Engineer: The target is a GCN5-related N-acetyltransferase from the Terrabacteria group, possibly one domain of it: MEHLTLRPASLSDASAIARLMEQLGYPTETQEMEERLTGLLSQSDYQTLVAERNRRIVGMIGLHVGHSYEKNGVYGQIVALVVEQAHQGQHIGSSLVAEGERWLKTRGVQIIIVNSGMHRQAAHRFYEHLGYQATGIRLVKTFA

The starting binder is a nanobody: EVQLVESGGGLVQAGGSLRLSCVASGITVSKHQMAWYRQPPGNERDWVATIQFDDTWYADSVKGRFTVSRDNAKNTLYLQMNSLEPEDTATYYCWDGLTRIWGQGTLVTVSS

Structure prediction before any mutation:
Amino acid sequence: MEHLTLRPASLSDASAIARLMEQLGYPTETQEMEERLTGLLSQSDYQTLVAERNRRIVGMIGLHVGHSYEKNGVYGQIVALVVEQAHQGQHIGSSLVAEGERWLKTRGVQIIIVNSGMHRQAAHRFYEHLGYQATGIRLVKTFA
Amino acid sequence: EVQLVESGGGLVQAGGSLRLSCVASGITVSKHQMAWYRQPPGNERDWVATIQFDDTWYADSVKGRFTVSRDNAKNTLYLQMNSLEPEDTATYYCWDGLTRIWGQGTLVTVSS
């Protein structure tokens, strides 16, 4: 198995992350991604990890820690997960999730919610294999 | 002007230890994503470790042997390197992920 490095993203990864956002359906210029990352990297309740193989960024996961109203403590969110199409089926996604879960656990998280735009049945099967359960629907309102 | 100045490199026997320092000016190290990279002779730079807020991350090849830390009063980043191996021989660079500024590097040579 080719060696996979999981590490925090930096601004130098903006172009690669923008490419991954486009694959996810969100056309993104490098400068737009630099602006988003600048904000995200300055927030201690967010974490962005990249997967690197042969010095190429081949995937990323975005994570957030939120406060719960239903119980004392915090909950975690996977807010983005994307693996470069050419590199799918090689456990990169599960590796990113495992590292993200490890980070969330160090923050005291016991419950993780997936809030990414994962609308495909393959994404549901992927998360179910990792122990996640579908429990509801996502509702969205956009103001004009 | 942002400046990162590494020191602490040198020649050490396998199994030994070194502590690298990176003194920063023009930024506050506790507010930036700071990292160590290394460039082995004849090779490209490899990520070694990152510190951001209270989180630390390590390349697999150095986990358990290297520790990244900082001293906020001195605005200084550290890399404690224990159980050094000849494969750790490289020029080590300090890096600021927000400004993308590199230090000039400090050479570590590990002899057998």

Numbering runs sequentially along each chain, without an antibody scheme. How does the binder sit?

Analyst: All structures and changes in binding here are computed, not measured. The binder's CDR2 covers the target's Pro8, the stretch from Leu41 to Ser44, and Gln47, Leu49 and Trp103. CDR1 meets target Ala9 and Ser10, while CDR3 reaches Leu11, Glu34 and Leu41. The framework joins in, with binder Glu44 and Asp46 forming salt bridges to target Arg55, and binder Trp47 lying against target Thr5 and Arg7.

Engineer: What does D55S do in CDR2?

Analyst: Predicted binding is stronger, and this becomes the baseline. Binder Asp55 both packs against and hydrogen-bonds to target Trp103, whereas serine keeps just the hydrogen bond. A small neutral group may supply that bond without the cost of stripping water from a charge.

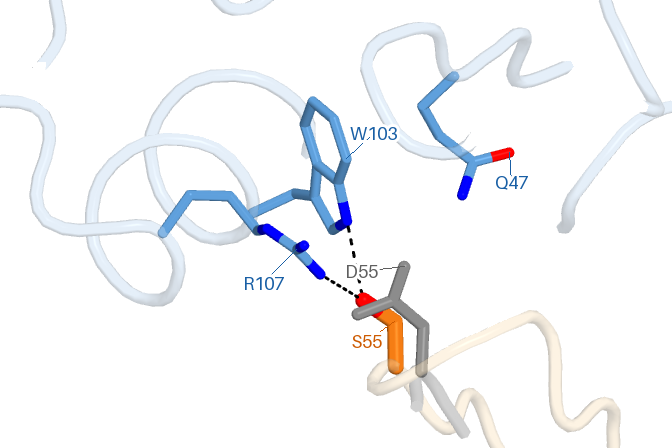
D55S near Gln47, Trp103 and Arg107, with the old side chain gray, the new one orange and target residues blue. Each close-up shows one of several predicted models, with close polar atoms joined by dashes; some don't hold up in repeat predictions, and the text doesn't count them.

Engineer: And D54G, next door?

Analyst: Predicted binding holds level, so the baseline stays. Neither aspartate nor glycine at binder position 54 makes lasting contact with the target, which suggests this side chain is dispensable.

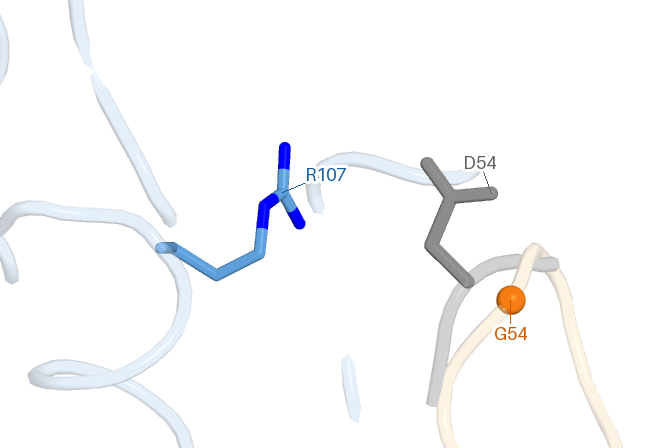
D54G, with target Arg107.

Engineer: How about S30R+W57F?

Analyst: The pair leaves predicted binding about the same and is not kept. Binder position 30, in CDR1, stays clear of the target. In CDR2, Trp57 lies against target Pro8, Gln47, Leu49, Glu99 and Trp103, and phenylalanine retains all but Glu99. A smaller ring seems able to cover this largely nonpolar patch.

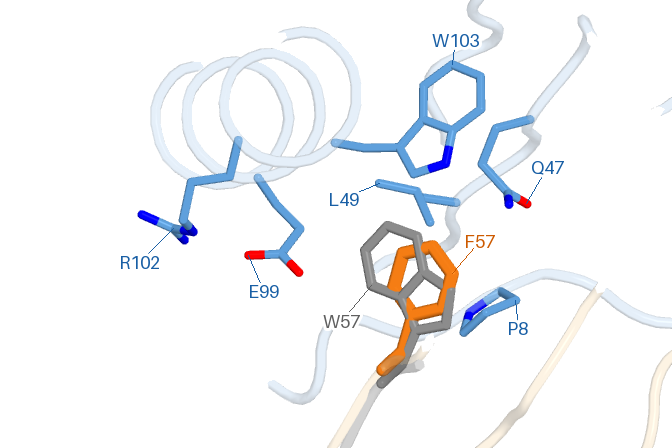
W57F among target Pro8, Gln47, Leu49, Glu99 and Trp103.

Engineer: What comes of L98F in CDR3?

Analyst: There is no real change in predicted binding, and the baseline keeps leucine. Either side chain rests on target Leu41, so the extra bulk finds no new partner.

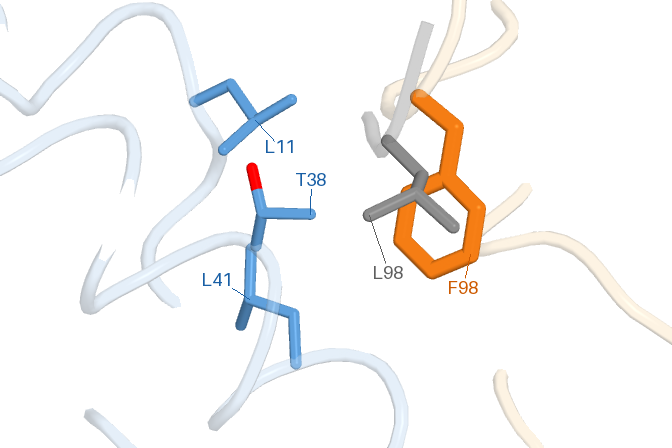
L98F near target Leu11, Thr38 and Leu41.

Engineer: What about Q33F in CDR1?

Analyst: Predicted binding is much weaker. Binder Gln33 hydrogen-bonds to the backbone of target Ala9, which phenylalanine cannot do, though it packs against Pro8, Ala9 and Ser10. Binder Gln52 also loses its bond to the target's Leu41 backbone, while binder Arg100 gains one to the Leu11 backbone. The added packing apparently cannot replace a well-placed polar partner, and Gln33 stays.

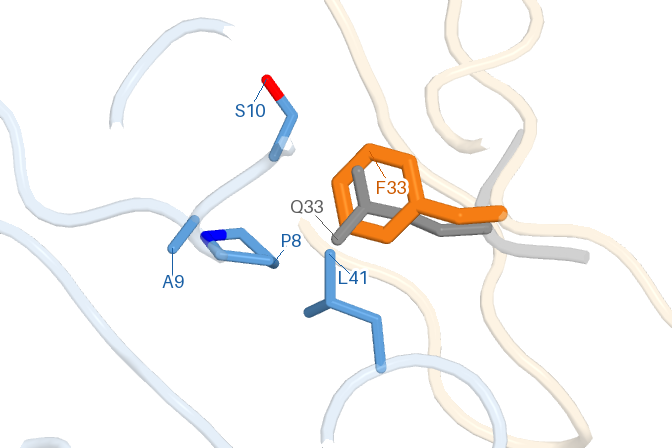
Q33F beside target Pro8, Ala9, Ser10 and Leu41.

Engineer: How does F53L fare in CDR2?

Analyst: It weakens predicted binding and is dropped. Binder Phe53 spans target Ser42, Gln43 and Ser44, but leucine reaches only Ser44. A flat ring probably covers this stretch better than a branched chain.

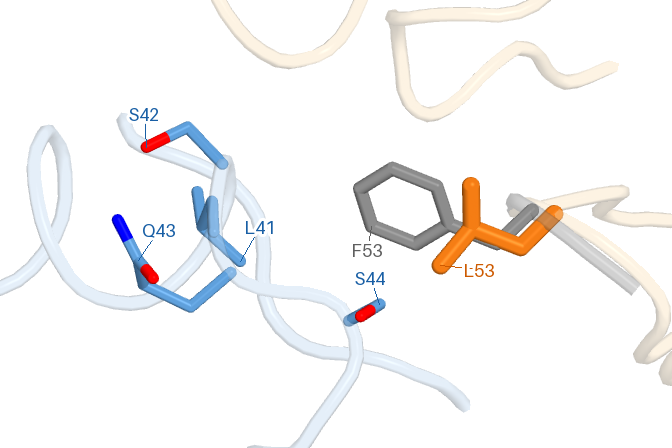
F53L against target Ser42, Gln43 and Ser44.

Engineer: And F53Q at the same position?

Analyst: Much weaker predicted binding follows, so Phe53 remains. Glutamine also touches only target Ser44, and a new hydrogen bond from binder Trp57 to target Glu99 does not compensate. Although the target residues here are polar, glutamine forms no steady hydrogen bond with them, so it may lose packing for nothing in return.

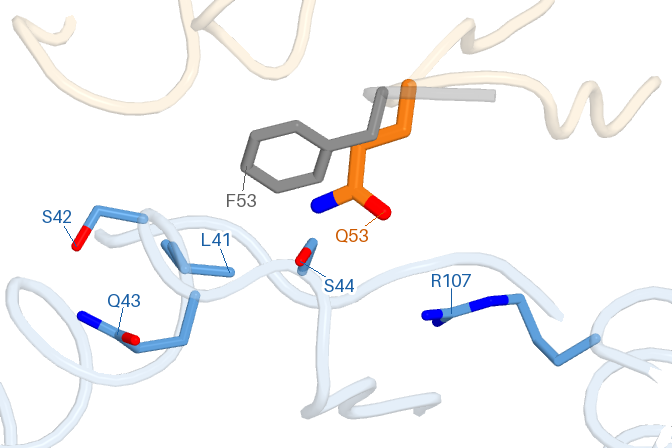
F53Q near target Ser42, Gln43, Ser44 and Arg107.

Engineer: What happens with G97R in CDR3?

Analyst: Predicted binding falls sharply, and the substitution is discarded. Binder Gly97 makes a backbone-to-backbone hydrogen bond with target Leu11. With arginine, the complex cannot be placed reliably, so its contacts are unknown. Backbones this close plausibly leave little room for a long side chain.

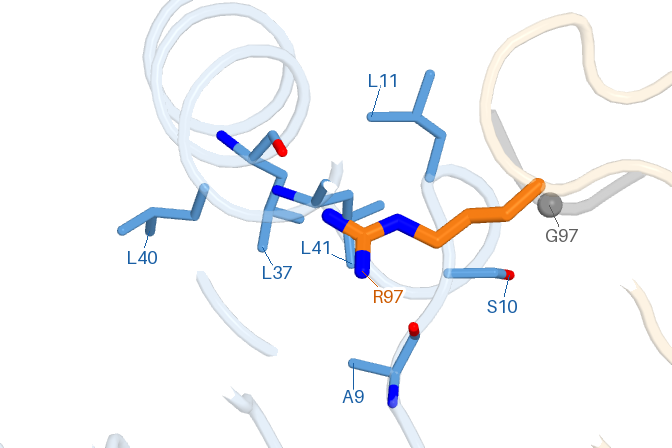
G97R laid onto the earlier design's pose, near target Ser10, Leu11, Leu37 and Leu41.

Engineer: What does W57S give?

Analyst: It makes predicted binding far weaker, so tryptophan stays. Serine touches only target Pro8, giving up Gln47, Leu49, Glu99 and Trp103. This patch appears to need a large side chain to cover it.

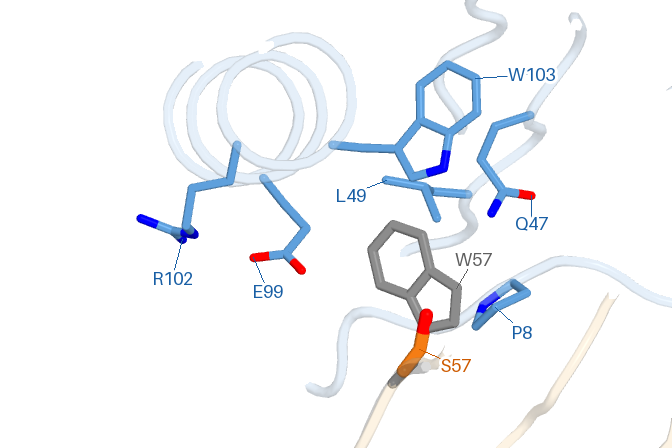
W57S facing target Pro8, Gln47, Leu49 and Trp103.

Engineer: And the step with D54K+G97D?

Analyst: Predicted binding is weaker, and neither is kept. Binder position 54 still has no steady partner. Asp97 packs against target Ser10 and Leu11 and hydrogen-bonds to Ser10 and the Leu11 backbone, but glycine's backbone pairing is gone. Binder Gln52 trades its bond to target Leu41 for packing on Pro8. Crowding at position 97 would fit the arginine result, though this step cannot separate the two substitutions.

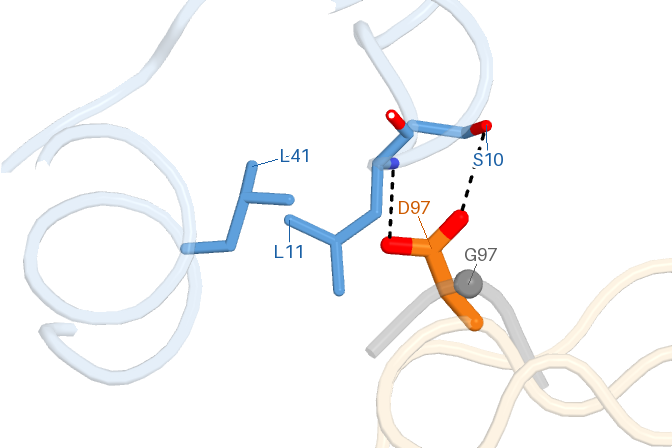
G97D beside target Ser10, Leu11 and Leu41.

Engineer: What about M34L+W57F?

Analyst: Together they strengthen predicted binding, and both join D55S in the baseline. Binder Phe57 again keeps the tryptophan's partners except target Glu99. Position 34, in CDR1, touches the target with neither methionine nor leucine. It usually points into a nanobody's core, so leucine might help seat the loop, but the contacts do not explain the gain.

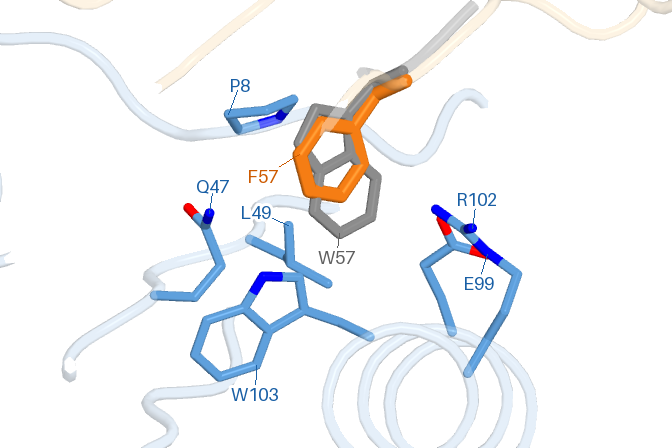
W57F with target Pro8, Gln47, Leu49, Glu99 and Trp103.

Engineer: Does T28D in CDR1 matter?

Analyst: Predicted binding is essentially unchanged, and the baseline stands. Binder position 28 is away from the target with either residue, leaving the new charge nothing there to pair with.

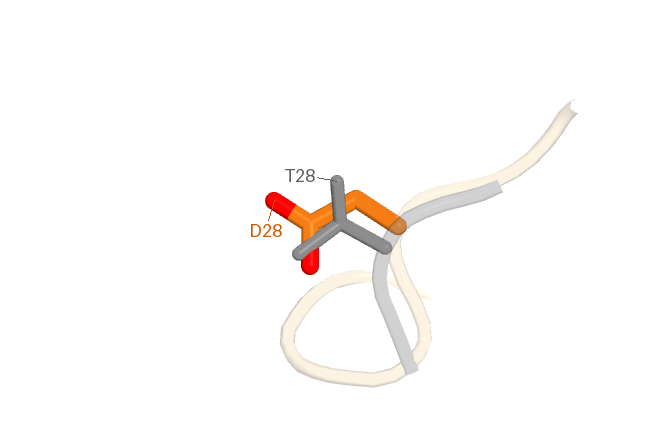
T28D, with no target residue close enough to draw.

Engineer: What about T99I in CDR3?

Analyst: Stronger binding is predicted, so Ile99 enters the baseline. Neither residue has a steady target contact, and the cause is unclear. Isoleucine could act indirectly by supporting the loop that carries binder Gly97, Leu98 and Arg100.

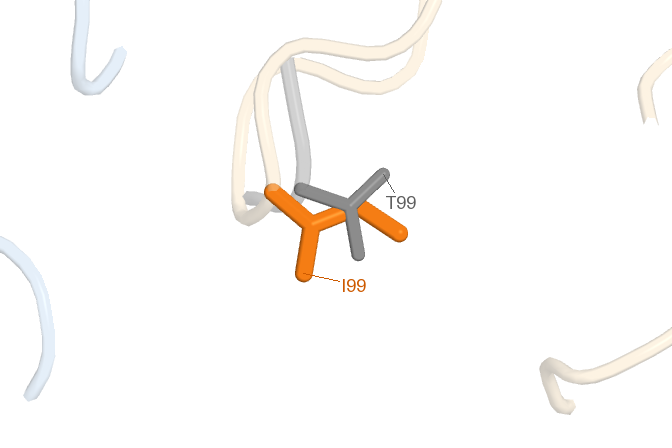
T99I, with no target residue near enough to show.

Engineer: How does F57Y+R100Y turn out?

Analyst: Predicted binding is much weaker, and the pair is set aside. Binder Tyr57 keeps target Pro8 and Leu49 and hydrogen-bonds to Gln47, but loses Trp103. Binder Tyr100 packs on target Leu11 and Ser12 as arginine does, yet cannot form the salt bridge to Glu34. Binder Trp47 also slips off target Pro8. Either substitution, or both, could be responsible.

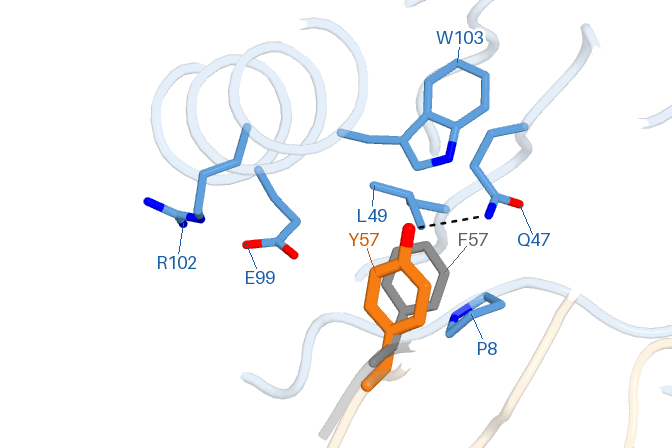
F57Y among target Pro8, Gln47, Leu49 and Trp103.

Engineer: And L98T?

Analyst: That leaves predicted binding about where it is, and leucine stays. Binder Leu98 now packs on target Thr38 and Leu41, while threonine only grazes Leu11 and Leu41. Since phenylalanine is neutral too, packing here seems to contribute little.

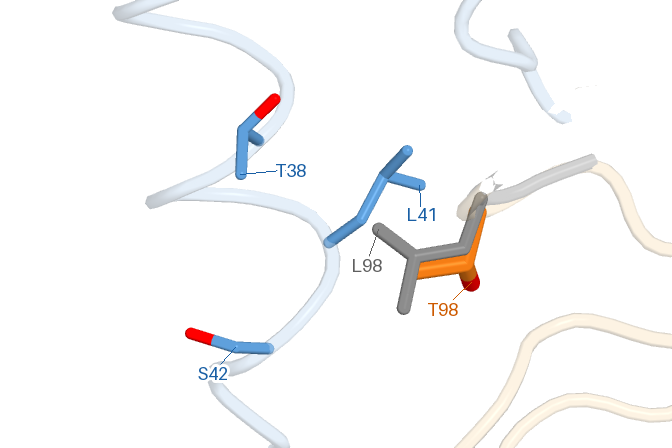
L98T near target Thr38, Leu41 and Ser42.

Engineer: What does going back with F57W do?

Analyst: Predicted binding is much the same, so Phe57 remains. Tryptophan regains target Glu99, while binder Gln52 loses a hydrogen bond to target Gln47. The rings look interchangeable, which points to M34L as the likelier source of their earlier joint gain.

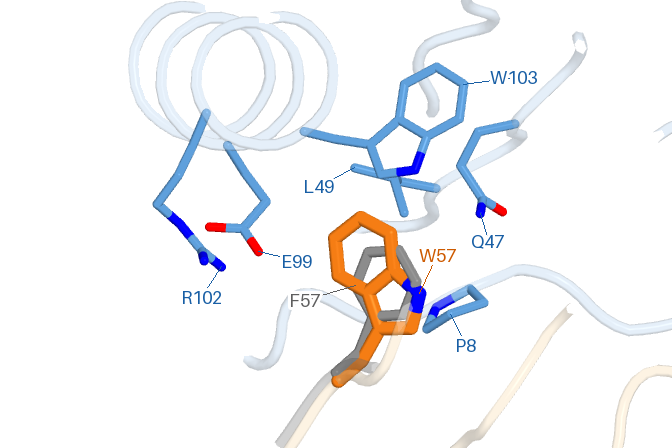
F57W among target Pro8, Gln47, Leu49, Glu99 and Trp103.

Engineer: What is the effect of F53G?

Analyst: Predicted binding weakens, and the baseline is unchanged. Glycine gives up all contact with target Ser42, Gln43 and Ser44. Binder Leu98 leaves target Leu41, although binder Gln52 regains its bond to that residue's backbone. The penalty is milder than glutamine's on the earlier baseline, so lost coverage is probably only part of the explanation.

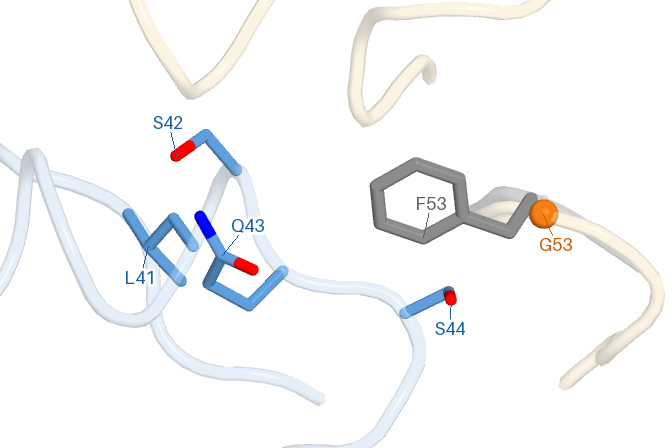
F53G beside target Leu41, Ser42, Gln43 and Ser44.

Engineer: Which design is best overall?

Analyst: The one carrying M34L+D55S+W57F+T99I, with a confidently modelled interface and far stronger predicted binding than the start: EVQLVESGGGLVQAGGSLRLSCVASGITVSKHQLAWYRQPPGNERDWVATIQFDSTFYADSVKGRFTVSRDNAKNTLYLQMNSLEPEDTATYYCWDGLIRIWGQGTLVTVSS

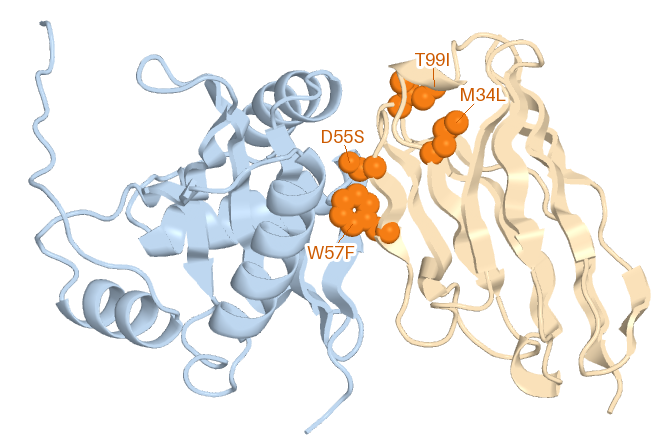
The whole final complex, with the target pale blue, the binder pale orange and side chains that differ from the start as orange spheres.

Engineer: So what does this target want from a binder?

Analyst: The predictions favor aromatic rings in CDR2: phenylalanine at binder position 53 over target Ser42 to Ser44, and phenylalanine or tryptophan at 57 over Pro8, Leu49 and Trp103. They favor binder Gln33 and Gly97 for hydrogen bonds to the target backbone at Ala9 and Leu11, and serine over aspartate at 55. Binder Leu34 and Ile99 appear to help indirectly, while positions 28, 54 and 98 tolerate the single substitutions tried.

The framework's salt bridges to target Arg55 persist but go untested, and binder Arg100's bridge to target Glu34 is never removed alone, so keeping them is prudent. The predictions argue against losing the ring at 53 or 57, replacing the glutamine at 33 with a bulky nonpolar residue, and crowding position 97.